User: The target is nucleoid-associated protein SAMN05421540_103162 from Psychroflexus.

Target sequence: MFGDMMGMMSKLKEAQQKVEETKKRLDTVTLSEQSNDGLLKVTITANREIKSLDIDDELFEDKEQLEDYLILTLNKAIQKATEVNEAEISAVAKDGMPDIPGLTS

Starting nanobody, numbered sequentially: QVQLVESGGGLVQAGGSLRLSCAASGSISSIRRQGWYRQAPGKQRELVATISSDGSTNYADSVKGRFTISRDNAKNTVYLQMNSLKPEDTAVYYCRHTIEIGGSLSLYWGQGTQVTVSS

The predicted pose of the binder on its target:
């Protein structure tokens, strides 16, 4: 009983450390998103940091249109980064966990 | 695929009027924005007038009060009524539509129609 609890505490510490290491690694994981016509391209990290915008000159001809392109494309990029972030952290946290019923997802 | 065809250009004397038409065909169910742009020889293409899906309009300062954008959704056609034309309005006029598919945007251009305003 006591030894099983100490073993579980050690595995929880290891899982927490792997999560922290993964959070740091996700700063270097890059993802890309773009508009259907490729006129706006976004590069973002899996920690939701925008690294670059590539904006075609045509989008500057109409300010309101540029704003629409930005909003739609950036929000899609943020969602993609969020999905990757949550999947990566969940997988690492679950990998180190003891078998505890109901502790999945 | 969206195709845009402009018509109604031509030669007109200063002070005259023209009405441009832009007929759209193809996959046009999600038009977000429709507009007219023009390019004179040796100059950058510039916005003339736009109309959004909610009906709001925007005009370049150089054409305010003289040009009117409108649309007929039943015919999938956008119009530019150009009154009090000046020689500086001489340009190729292009229509451009912004289409939304799957939460993302694409631009489509017409071939252009020449407008020439003589002094």
């Amino acid at each position: 009983m006591f030894g099983d609890m100490m073993g579980m505490m050690s595995k929880l510490k290891e899982a927490q450390q792997k999560v922290e290491e993964t959070k740091k690694r996700l700063d270097t994981v890059t993802l890309s998103e773009q508009s259907n016509d490729g006129l706006l391209k976004v590069t973002i990290t899996a920690n939701r940091e925008i690294k670059s915008l590539d904006i075609d000159d045509e989008l500057f001809e109409d300010k309101e249109q540029l704003e629409d392109y930005l909003i739609l494309t950036l929000n899609k990029a943020i969602q993609k980064a969020t999905e990757v972030n949550e999947a990566e952290i969940s997988a690492v946290a679950k990998d180190g966990m003891p078998d505890i019923p109901g502790l999945t997802s | 695929q969206v195709q845009l065809v402009e018509s109604g250009g031509g030669l007109v004397q200063a002070g005259g009027s023209l009405r441009l038409s832009c007929a759209a065909s193809g996959s046009i169910s999600s038009i977000r924005r429709q507009g007219w742009y023009r390019q004179a020889p040796g100059k950058q293409r510039e916005l003339v007038a736009t109309i959004s899906s909610d009906g709001s309009t925007n005009y370049a300062d150089s054409v305010k009060g003289r040009f009117t954008i409108s649309r007929d959704n039943a015919k999938n056609t956008v119009y530019l009524q150009m009154n009090s034309l000046k020689p500086e309005d001489t340009a190729v006029y292009y229509c451009r539509h912004t289409i939304e598919i799957g939460g993302s945007l694409s631009l489509y251009w017409g071939q252009g129609t020449q407008v020439t305003v003589s002094s």

Model: All structures and outcomes here are model predictions, and experiments might show something different.

User: In the binder's CDR2, Thr50 grazes target Asp62. In CDR3, Ile101's backbone hydrogen-bonds to target Asn36, and Gly103 grazes Leu72 and Lys76. Does p.Thr50Val/p.Ile101Tyr/p.Gly103Trp bind better or worse?

Model: Neither; predicted binding is about the same, so the starting design stays. Tyr101 keeps the backbone bond, while Val50 and Trp103 hardly touch the target, probably explaining the tolerance.

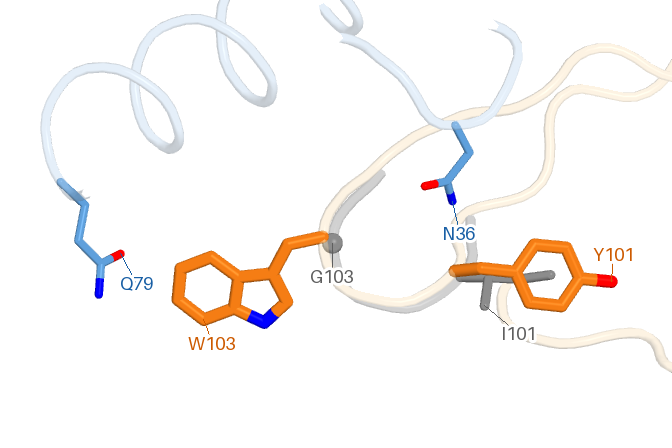
Binder p.Ile101Tyr/p.Gly103Trp near target Asn36 and Gln79, with old side chains gray, new ones orange and target residues blue. These views use one predicted model apiece and draw its polar contacts as dashes; a bond that most other predictions lack is treated as absent in the text.

User: In CDR3, Thr98 hydrogen-bonds to target Gln65, and Ser104 to Asn36. Leu105 pairs backbones with target Asn36 and rests against helical Asp68, Tyr69 and Leu72. Does p.Thr98Gln/p.Ser104Leu/p.Leu105Tyr diminish binding?

Model: Yes, predicted binding is diminished. Tyr105 keeps leucine's contacts, but Gln98 bonds to target Asp68 instead, and Leu104 retains only a backbone bond to Asn36. Binder Arg96 loses its salt bridge to target Glu61, suggesting the larger residues shift the fit.

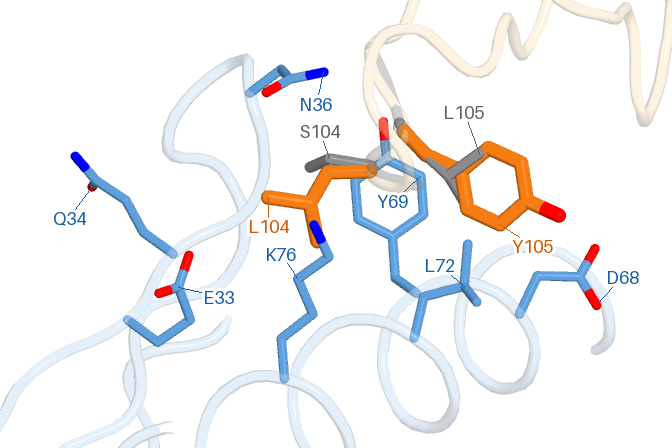
p.Ser104Leu/p.Leu105Tyr near target Asn36, Tyr69 and Leu72.

User: Ser29 in CDR1 and Asp54 in CDR2 make no lasting contact; Ser106 in CDR3 lies against target Asp37. Does p.Ser29Phe/p.Asp54Ser/p.Ser106Gly improve or worsen binding?

Model: Neither; it looks neutral in the prediction. Phe29 and Ser54 stay off the target, and Gly106 only brushes it. Salt bridges rearrange elsewhere, perhaps balancing out.

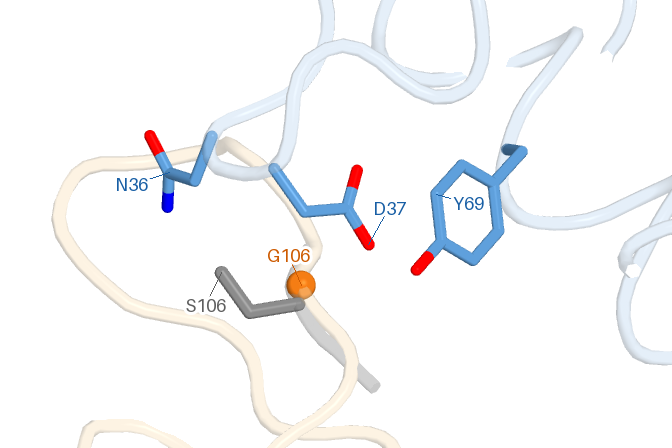
p.Ser106Gly near target Asn36, Asp37 and Tyr69.

User: Ile101 and Leu105 bond to target Asn36 through their backbones, and Ser106 touches Asp37. Predict complex formation for p.Ile101Gln/p.Leu105Tyr/p.Ser106Gly.

Model: It is predicted to be disfavoured. Gln101 keeps its bond, but Tyr105's backbone switches from target Asn36 to Tyr69, and Gly106 makes little contact. CDR3's hold on the target loop probably loosens.

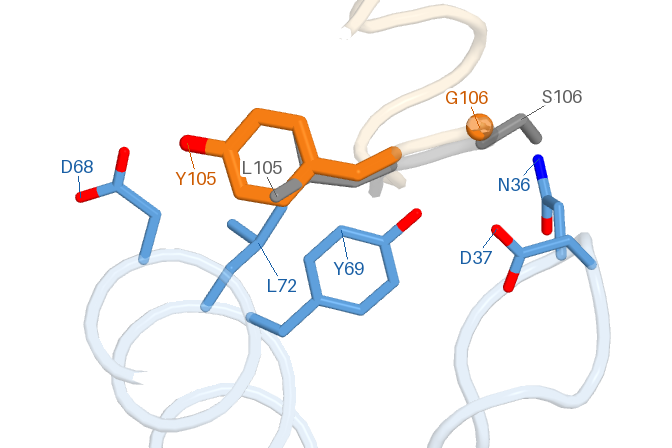
p.Leu105Tyr/p.Ser106Gly near target Asn36, Asp37 and Tyr69.

User: Gly103 skims the target helix, while Ser104 and Ser106 meet target loop residues Asn36 and Asp37. If I order p.Gly103Ser/p.Ser104Lys/p.Ser106Asp, should I expect better or worse binding?

Model: Far worse; no reliable complex is predicted. Asp106 may repel target Asp37, and Lys104 may be repelled by Lys76.

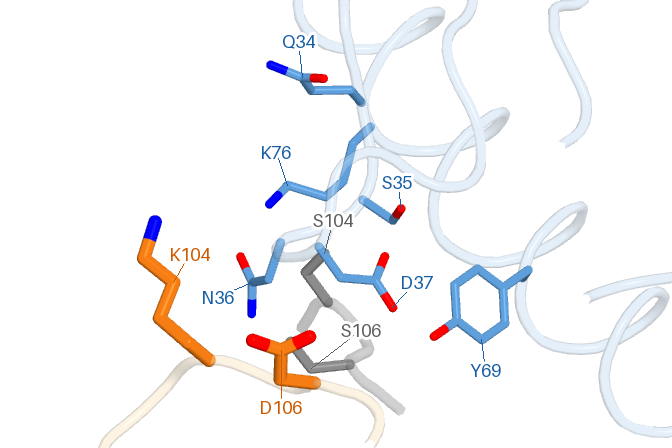
p.Ser104Lys/p.Ser106Asp overlaid on the earlier pose, near target Asn36, Asp37 and Lys76.

User: Leu105 touches target Leu72, and Ser106 touches Asp37. Leu107, also in CDR3, nestles against target Leu39, Gln65 and Tyr69, its backbone bonding to Asp37 and Tyr69. Is binding diminished in p.Leu105Arg/p.Ser106Gly/p.Leu107Tyr?

Model: Yes, sharply; the model cannot place it confidently. Gly106 was tolerated earlier, so suspicion falls on a charge beside target Leu72 and a bulky ring beside Leu39.

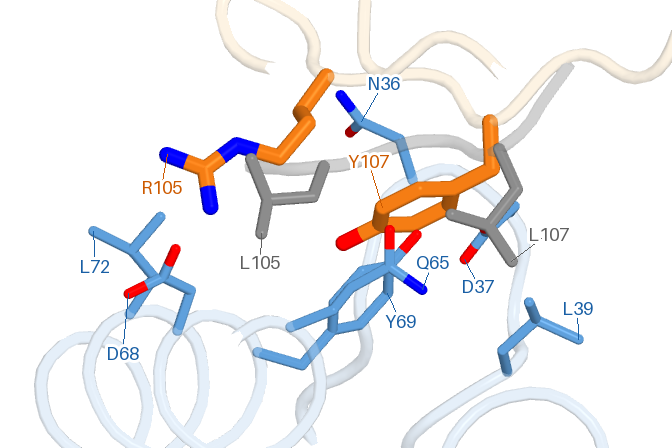
p.Leu105Arg/p.Leu107Tyr overlaid on the earlier pose, near target Leu39, Tyr69 and Leu72.

User: Ile101's backbone holds target Asn36, and Leu105 and Leu107 both contact Tyr69. Does p.Ile101Val/p.Leu105Asn/p.Leu107Asp improve or worsen binding?

Model: It worsens predicted binding greatly, leaving no trustworthy pose. Hydrophobic packing is probably lost, and Asp107 would bring negative charge near target Asp37 and Glu58.

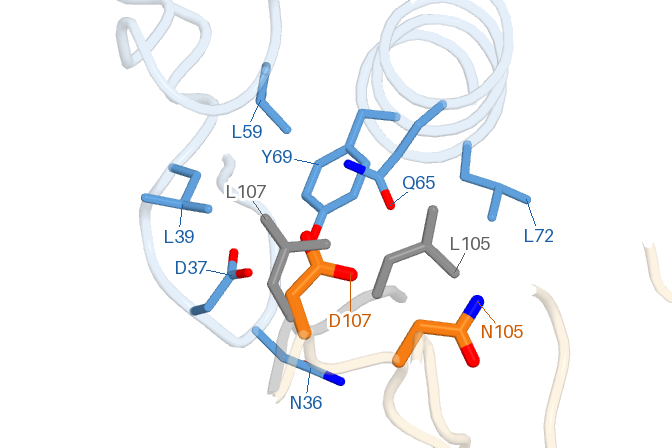
p.Leu105Asn/p.Leu107Asp overlaid on the earlier pose, near target Asp37, Leu39 and Tyr69.

User: Ile101 and Ser104 bond to target Asn36, and Ser106 meets Asp37. How does p.Ile101Val/p.Ser104Thr/p.Ser106Gly affect complex formation?

Model: It is predicted to be disfavoured. Val101 and Thr104 still bond to target Asn36, while Gly106 only grazes Asp37. Framework Arg45 loses its salt bridges to target Glu58 and Glu61, which may matter, though the local contacts don't explain why.

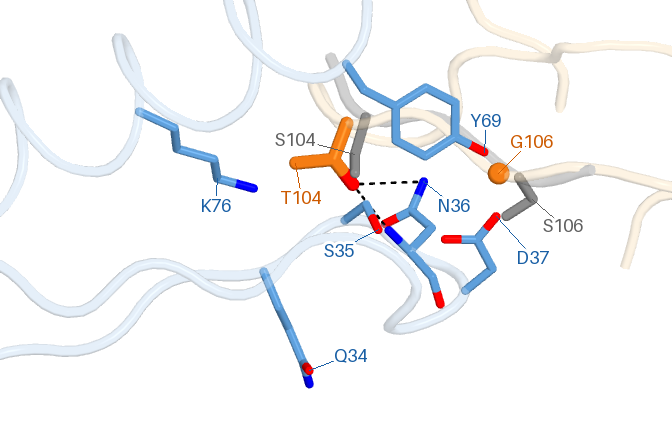
p.Ser104Thr/p.Ser106Gly near target Ser35, Asn36 and Asp37.

User: Arg33 in CDR1 forms salt bridges with target Asp62 and Glu64; Gly103 skims Leu72, and Ser106 touches Asp37. Does p.Arg33Tyr/p.Gly103Ile/p.Ser106Leu bind better or worse?

Model: Much worse, with no dependable pose predicted. Tyrosine cannot replace the charge facing that acidic patch, and Leu106 may crowd the target loop.

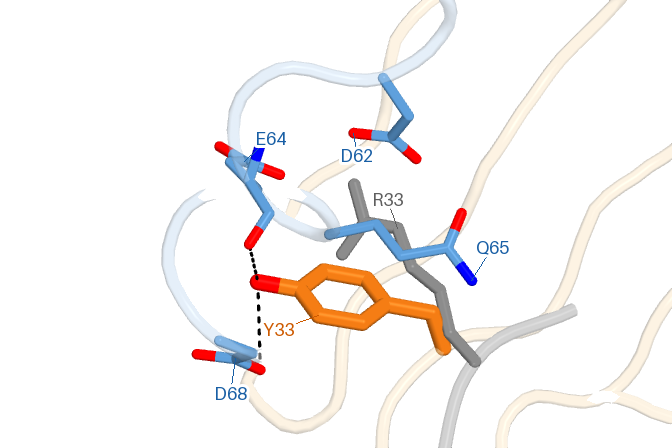
p.Arg33Tyr near target Asp62, Glu64, Gln65 and Asp68.

User: Ile101 bonds to target Asn36, Gly103 grazes Lys76, and Ser106 rests on Asp37. Does p.Ile101Val/p.Gly103Asn/p.Ser106Trp diminish binding?

Model: Yes, severely; no convincing complex is predicted. Positions 101 and 103 have accepted large residues, so Trp106 crowding target Asp37 is the likeliest cause.

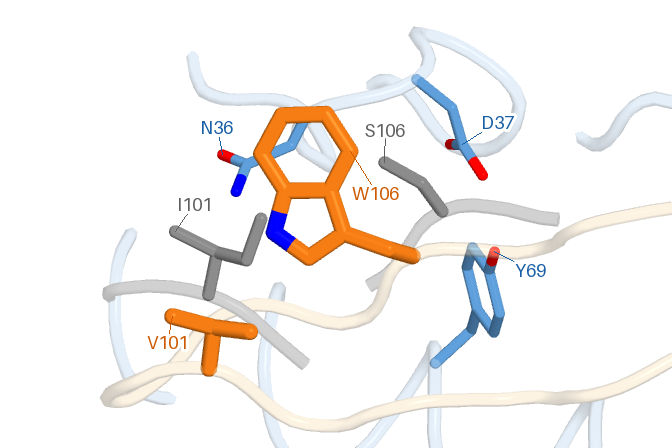
p.Ile101Val/p.Ser106Trp near target Asn36, Asp37 and Tyr69.

User: Arg33 pairs with target Asp62 and Glu64, Ser106 meets Asp37, and Leu107 meets Leu39. Does p.Arg33Ile/p.Ser106Phe/p.Leu107Phe improve or worsen binding?

Model: It worsens predicted binding greatly, and the pose becomes uncertain. Removing the charge and adding two rings beside the target loop could each contribute.

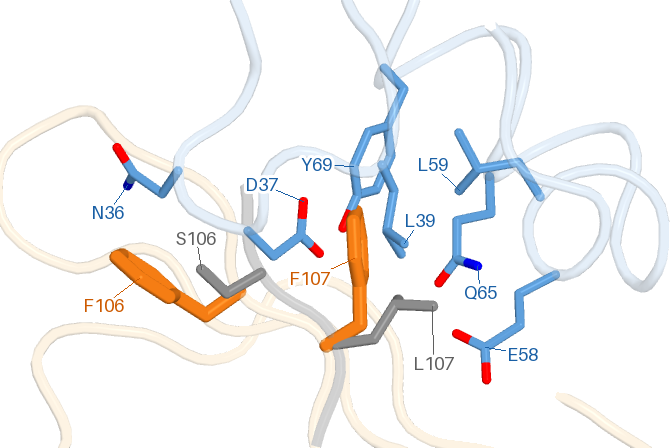
p.Ser106Phe/p.Leu107Phe overlaid on the earlier pose, near target Asp37, Leu39 and Tyr69.

User: Arg32 in CDR1 brushes target Asp68 and Leu72, Ile101 bonds to Asn36, and Leu107 contacts Leu39, Gln65 and Tyr69. Predict complex formation for p.Arg32Asn/p.Ile101His/p.Leu107Asn.

Model: It is predicted to be favoured, making this the best design so far; all three substitutions carry forward. Asn32 hydrogen-bonds to target Asp68, and His101 keeps the backbone bond. Asn107, neutral and roughly leucine-shaped, adds hydrogen bonds to target Glu58, Gln65 and Tyr69. Either asparagine could be responsible.

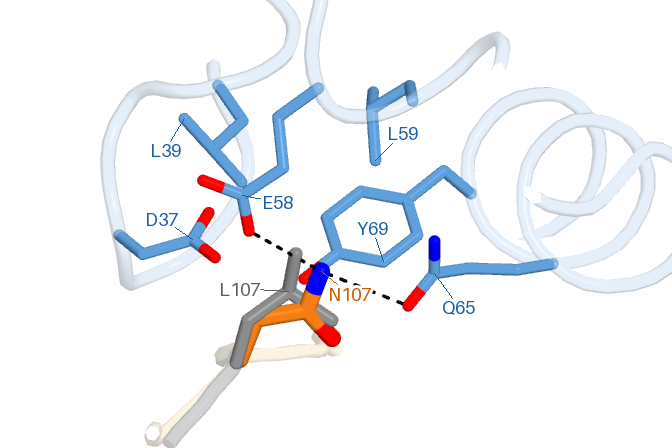
p.Leu107Asn near target Leu39, Glu58, Gln65 and Tyr69.

User: In that design, Gly103 grazes target Leu72 and Lys76, Ser104 bonds to Asn36, and Asn107 has those new bonds. Does p.Gly103Asn/p.Ser104Ala/p.Asn107Leu bind better or worse?

Model: Better; predicted binding improves, so this becomes the best design so far. Asn103 makes little contact, Ala104 holds target Asn36 through its backbone, and Leu107 packs against Leu39, Glu58, Gln65 and Tyr69. Binder Asn32 gains a bond to target Gln65, and Arg45 regains its bridge to Glu58. Asn107's extra bonds seem dispensable, though no substitution earns sole credit.

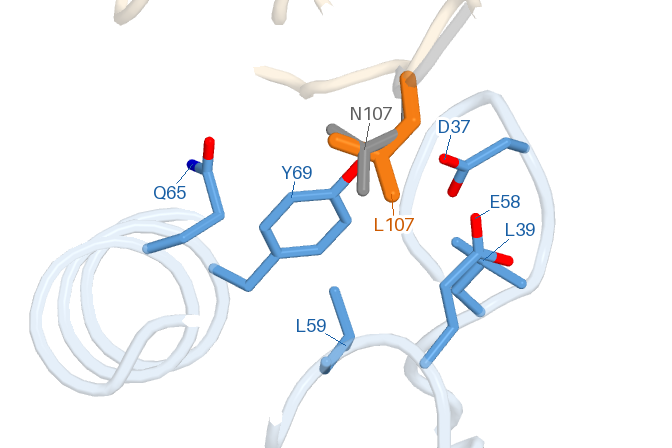
p.Asn107Leu near target Leu39, Glu58, Gln65 and Tyr69.

User: Now Asn32 bonds to target Gln65 and Asp68, CDR3's Glu100 lies against Leu72, and Ala104 holds Asn36. Is binding diminished in p.Asn32Arg/p.Glu100Asp/p.Ala104Ser?

Model: Yes, predicted binding falls below the best design so far. Arg32 forms a salt bridge with target Asp68 but loses Gln65, the shorter Asp100 scarcely reaches Leu72, and Ser104 bonds to Asn36's backbone. Binder His101 and Gly102 lose backbone bonds, so a looser CDR3 may outweigh the new bridge.

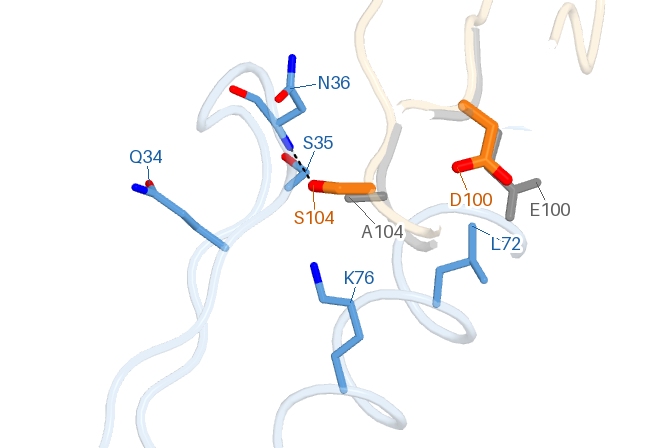
p.Glu100Asp/p.Ala104Ser near target Asn36, Leu72 and Lys76.

User: Asn32 holds target Gln65 and Asp68, Gly102's backbone bonds to Lys76, and Leu107 reaches Glu58 and Gln65. Does p.Asn32His/p.Gly102Ala/p.Leu107Ile improve or worsen binding?

Model: It worsens predicted binding. His32 keeps only target Asp68, Ala102 loses the Lys76 bond, and Ile107 no longer packs against Glu58 or Gln65. Glycine's flexibility and leucine's shape probably fit better.

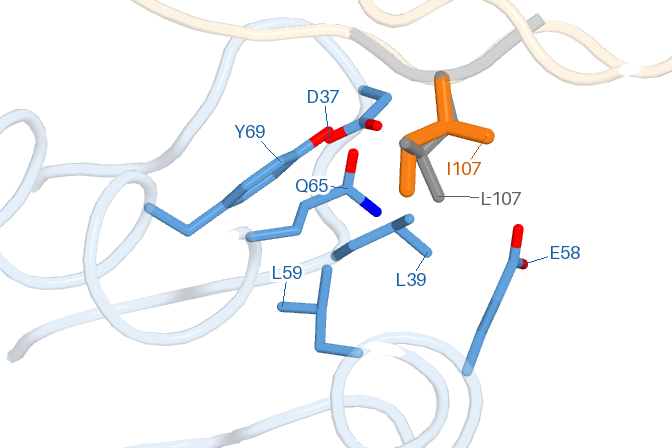
p.Leu107Ile near target Leu39, Glu58, Gln65 and Tyr69.

User: Arg33 now bridges target Asp62, Glu64 and Asp68; Asn103 skims Leu72, and Leu107 meets Leu39. Predict complex formation for p.Arg33Pro/p.Asn103Met/p.Leu107Phe.

Model: It is predicted to be strongly disfavoured, with no reliable pose. Proline removes the charge and restricts the backbone, while Phe107 may be too bulky.

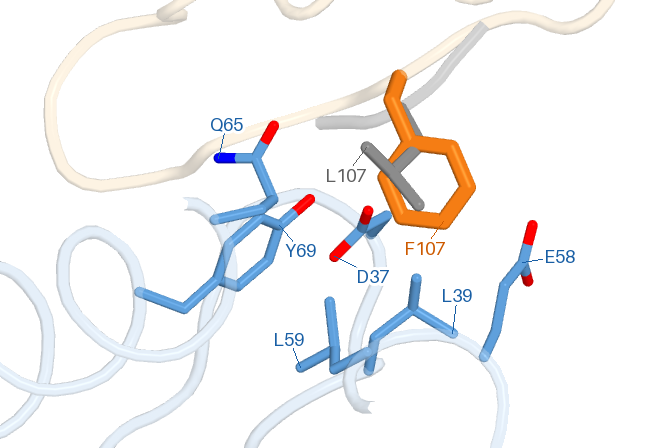
p.Leu107Phe overlaid on the earlier pose, near target Leu39, Gln65 and Tyr69.

User: Asn103 grazes the target helix, while Leu105 and Leu107 lie against its Tyr69. Does p.Asn103Met/p.Leu105Ser/p.Leu107Val bind better or worse?

Model: Far worse; the model finds no convincing pose. Shortening both leucines probably leaves target Leu39, Tyr69 and Leu72 poorly covered.

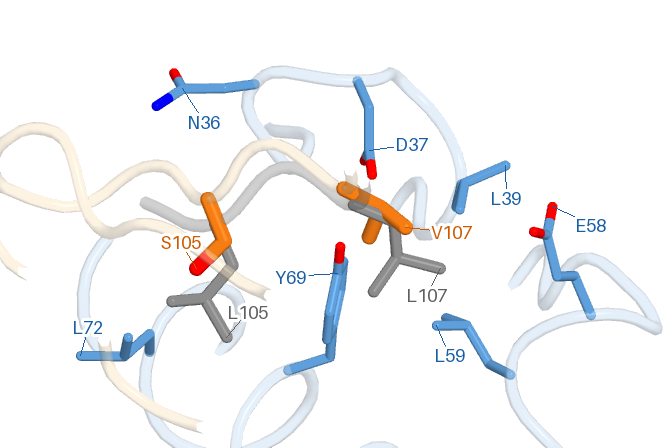
p.Leu105Ser/p.Leu107Val overlaid on the earlier pose, near target Leu39, Tyr69 and Leu72.

User: Gly102 bonds to target Lys76, Leu105 contacts Tyr69 and Leu72, and Ser106 meets Asp37. Does p.Gly102Gln/p.Leu105Arg/p.Ser106Asn diminish binding?

Model: Yes, drastically; no dependable complex is predicted. Arg105 probably suits the hydrophobic contact poorly, and the other two may strain the loop.

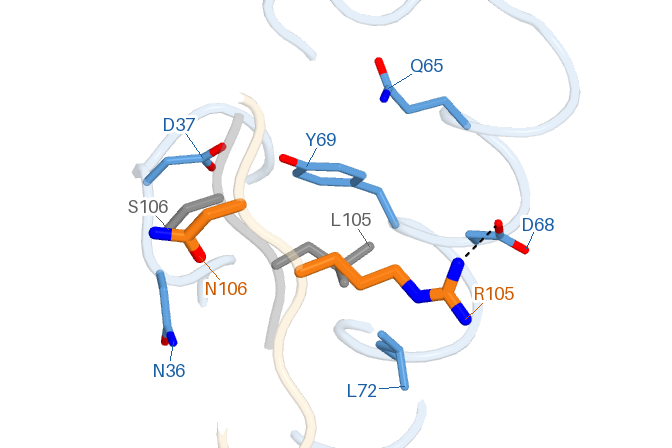
p.Leu105Arg/p.Ser106Asn overlaid on the earlier pose, near target Asp37, Tyr69 and Leu72.

User: Which design is best overall, and what does this target want?

Model: The best predicted binder is the starting nanobody with p.Arg32Asn/p.Ile101His/p.Gly103Asn/p.Ser104Ala: QVQLVESGGGLVQAGGSLRLSCAASGSISSINRQGWYRQAPGKQRELVATISSDGSTNYADSVKGRFTISRDNAKNTVYLQMNSLKPEDTAVYYCRHTIEHGNALSLYWGQGTQVTVSS

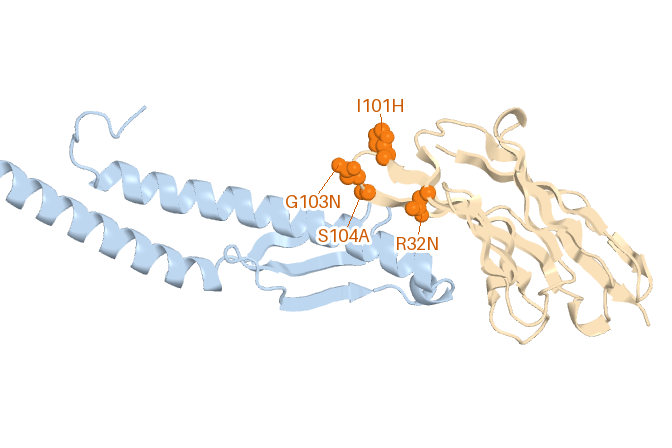
The final complex, with the target pale blue, the binder pale orange and side chains differing from the start as orange spheres.

The predictions favour a CDR3 whose backbone bonds to target Asn36 and Asp37, with Leu105 and Leu107 covering Leu39, Tyr69 and Leu72. Asparagine also works at 107. Binder positions 104 and 106 suit small residues, best alanine and serine respectively, with Gly102 and Glu100 retained; 101 and 103 are more permissive.

They also favour binder Arg33, Arg45 and Arg96 facing the target's acidic stretch from Glu58 to Asp68, and Asn32 bonding to target Gln65 and Asp68.

They disfavour losing Arg33, exceeding serine's size at 106, replacing Leu105, and putting aromatic, acidic or beta-branched residues at 107. Since substitutions always came in groups, each preference remains an inference.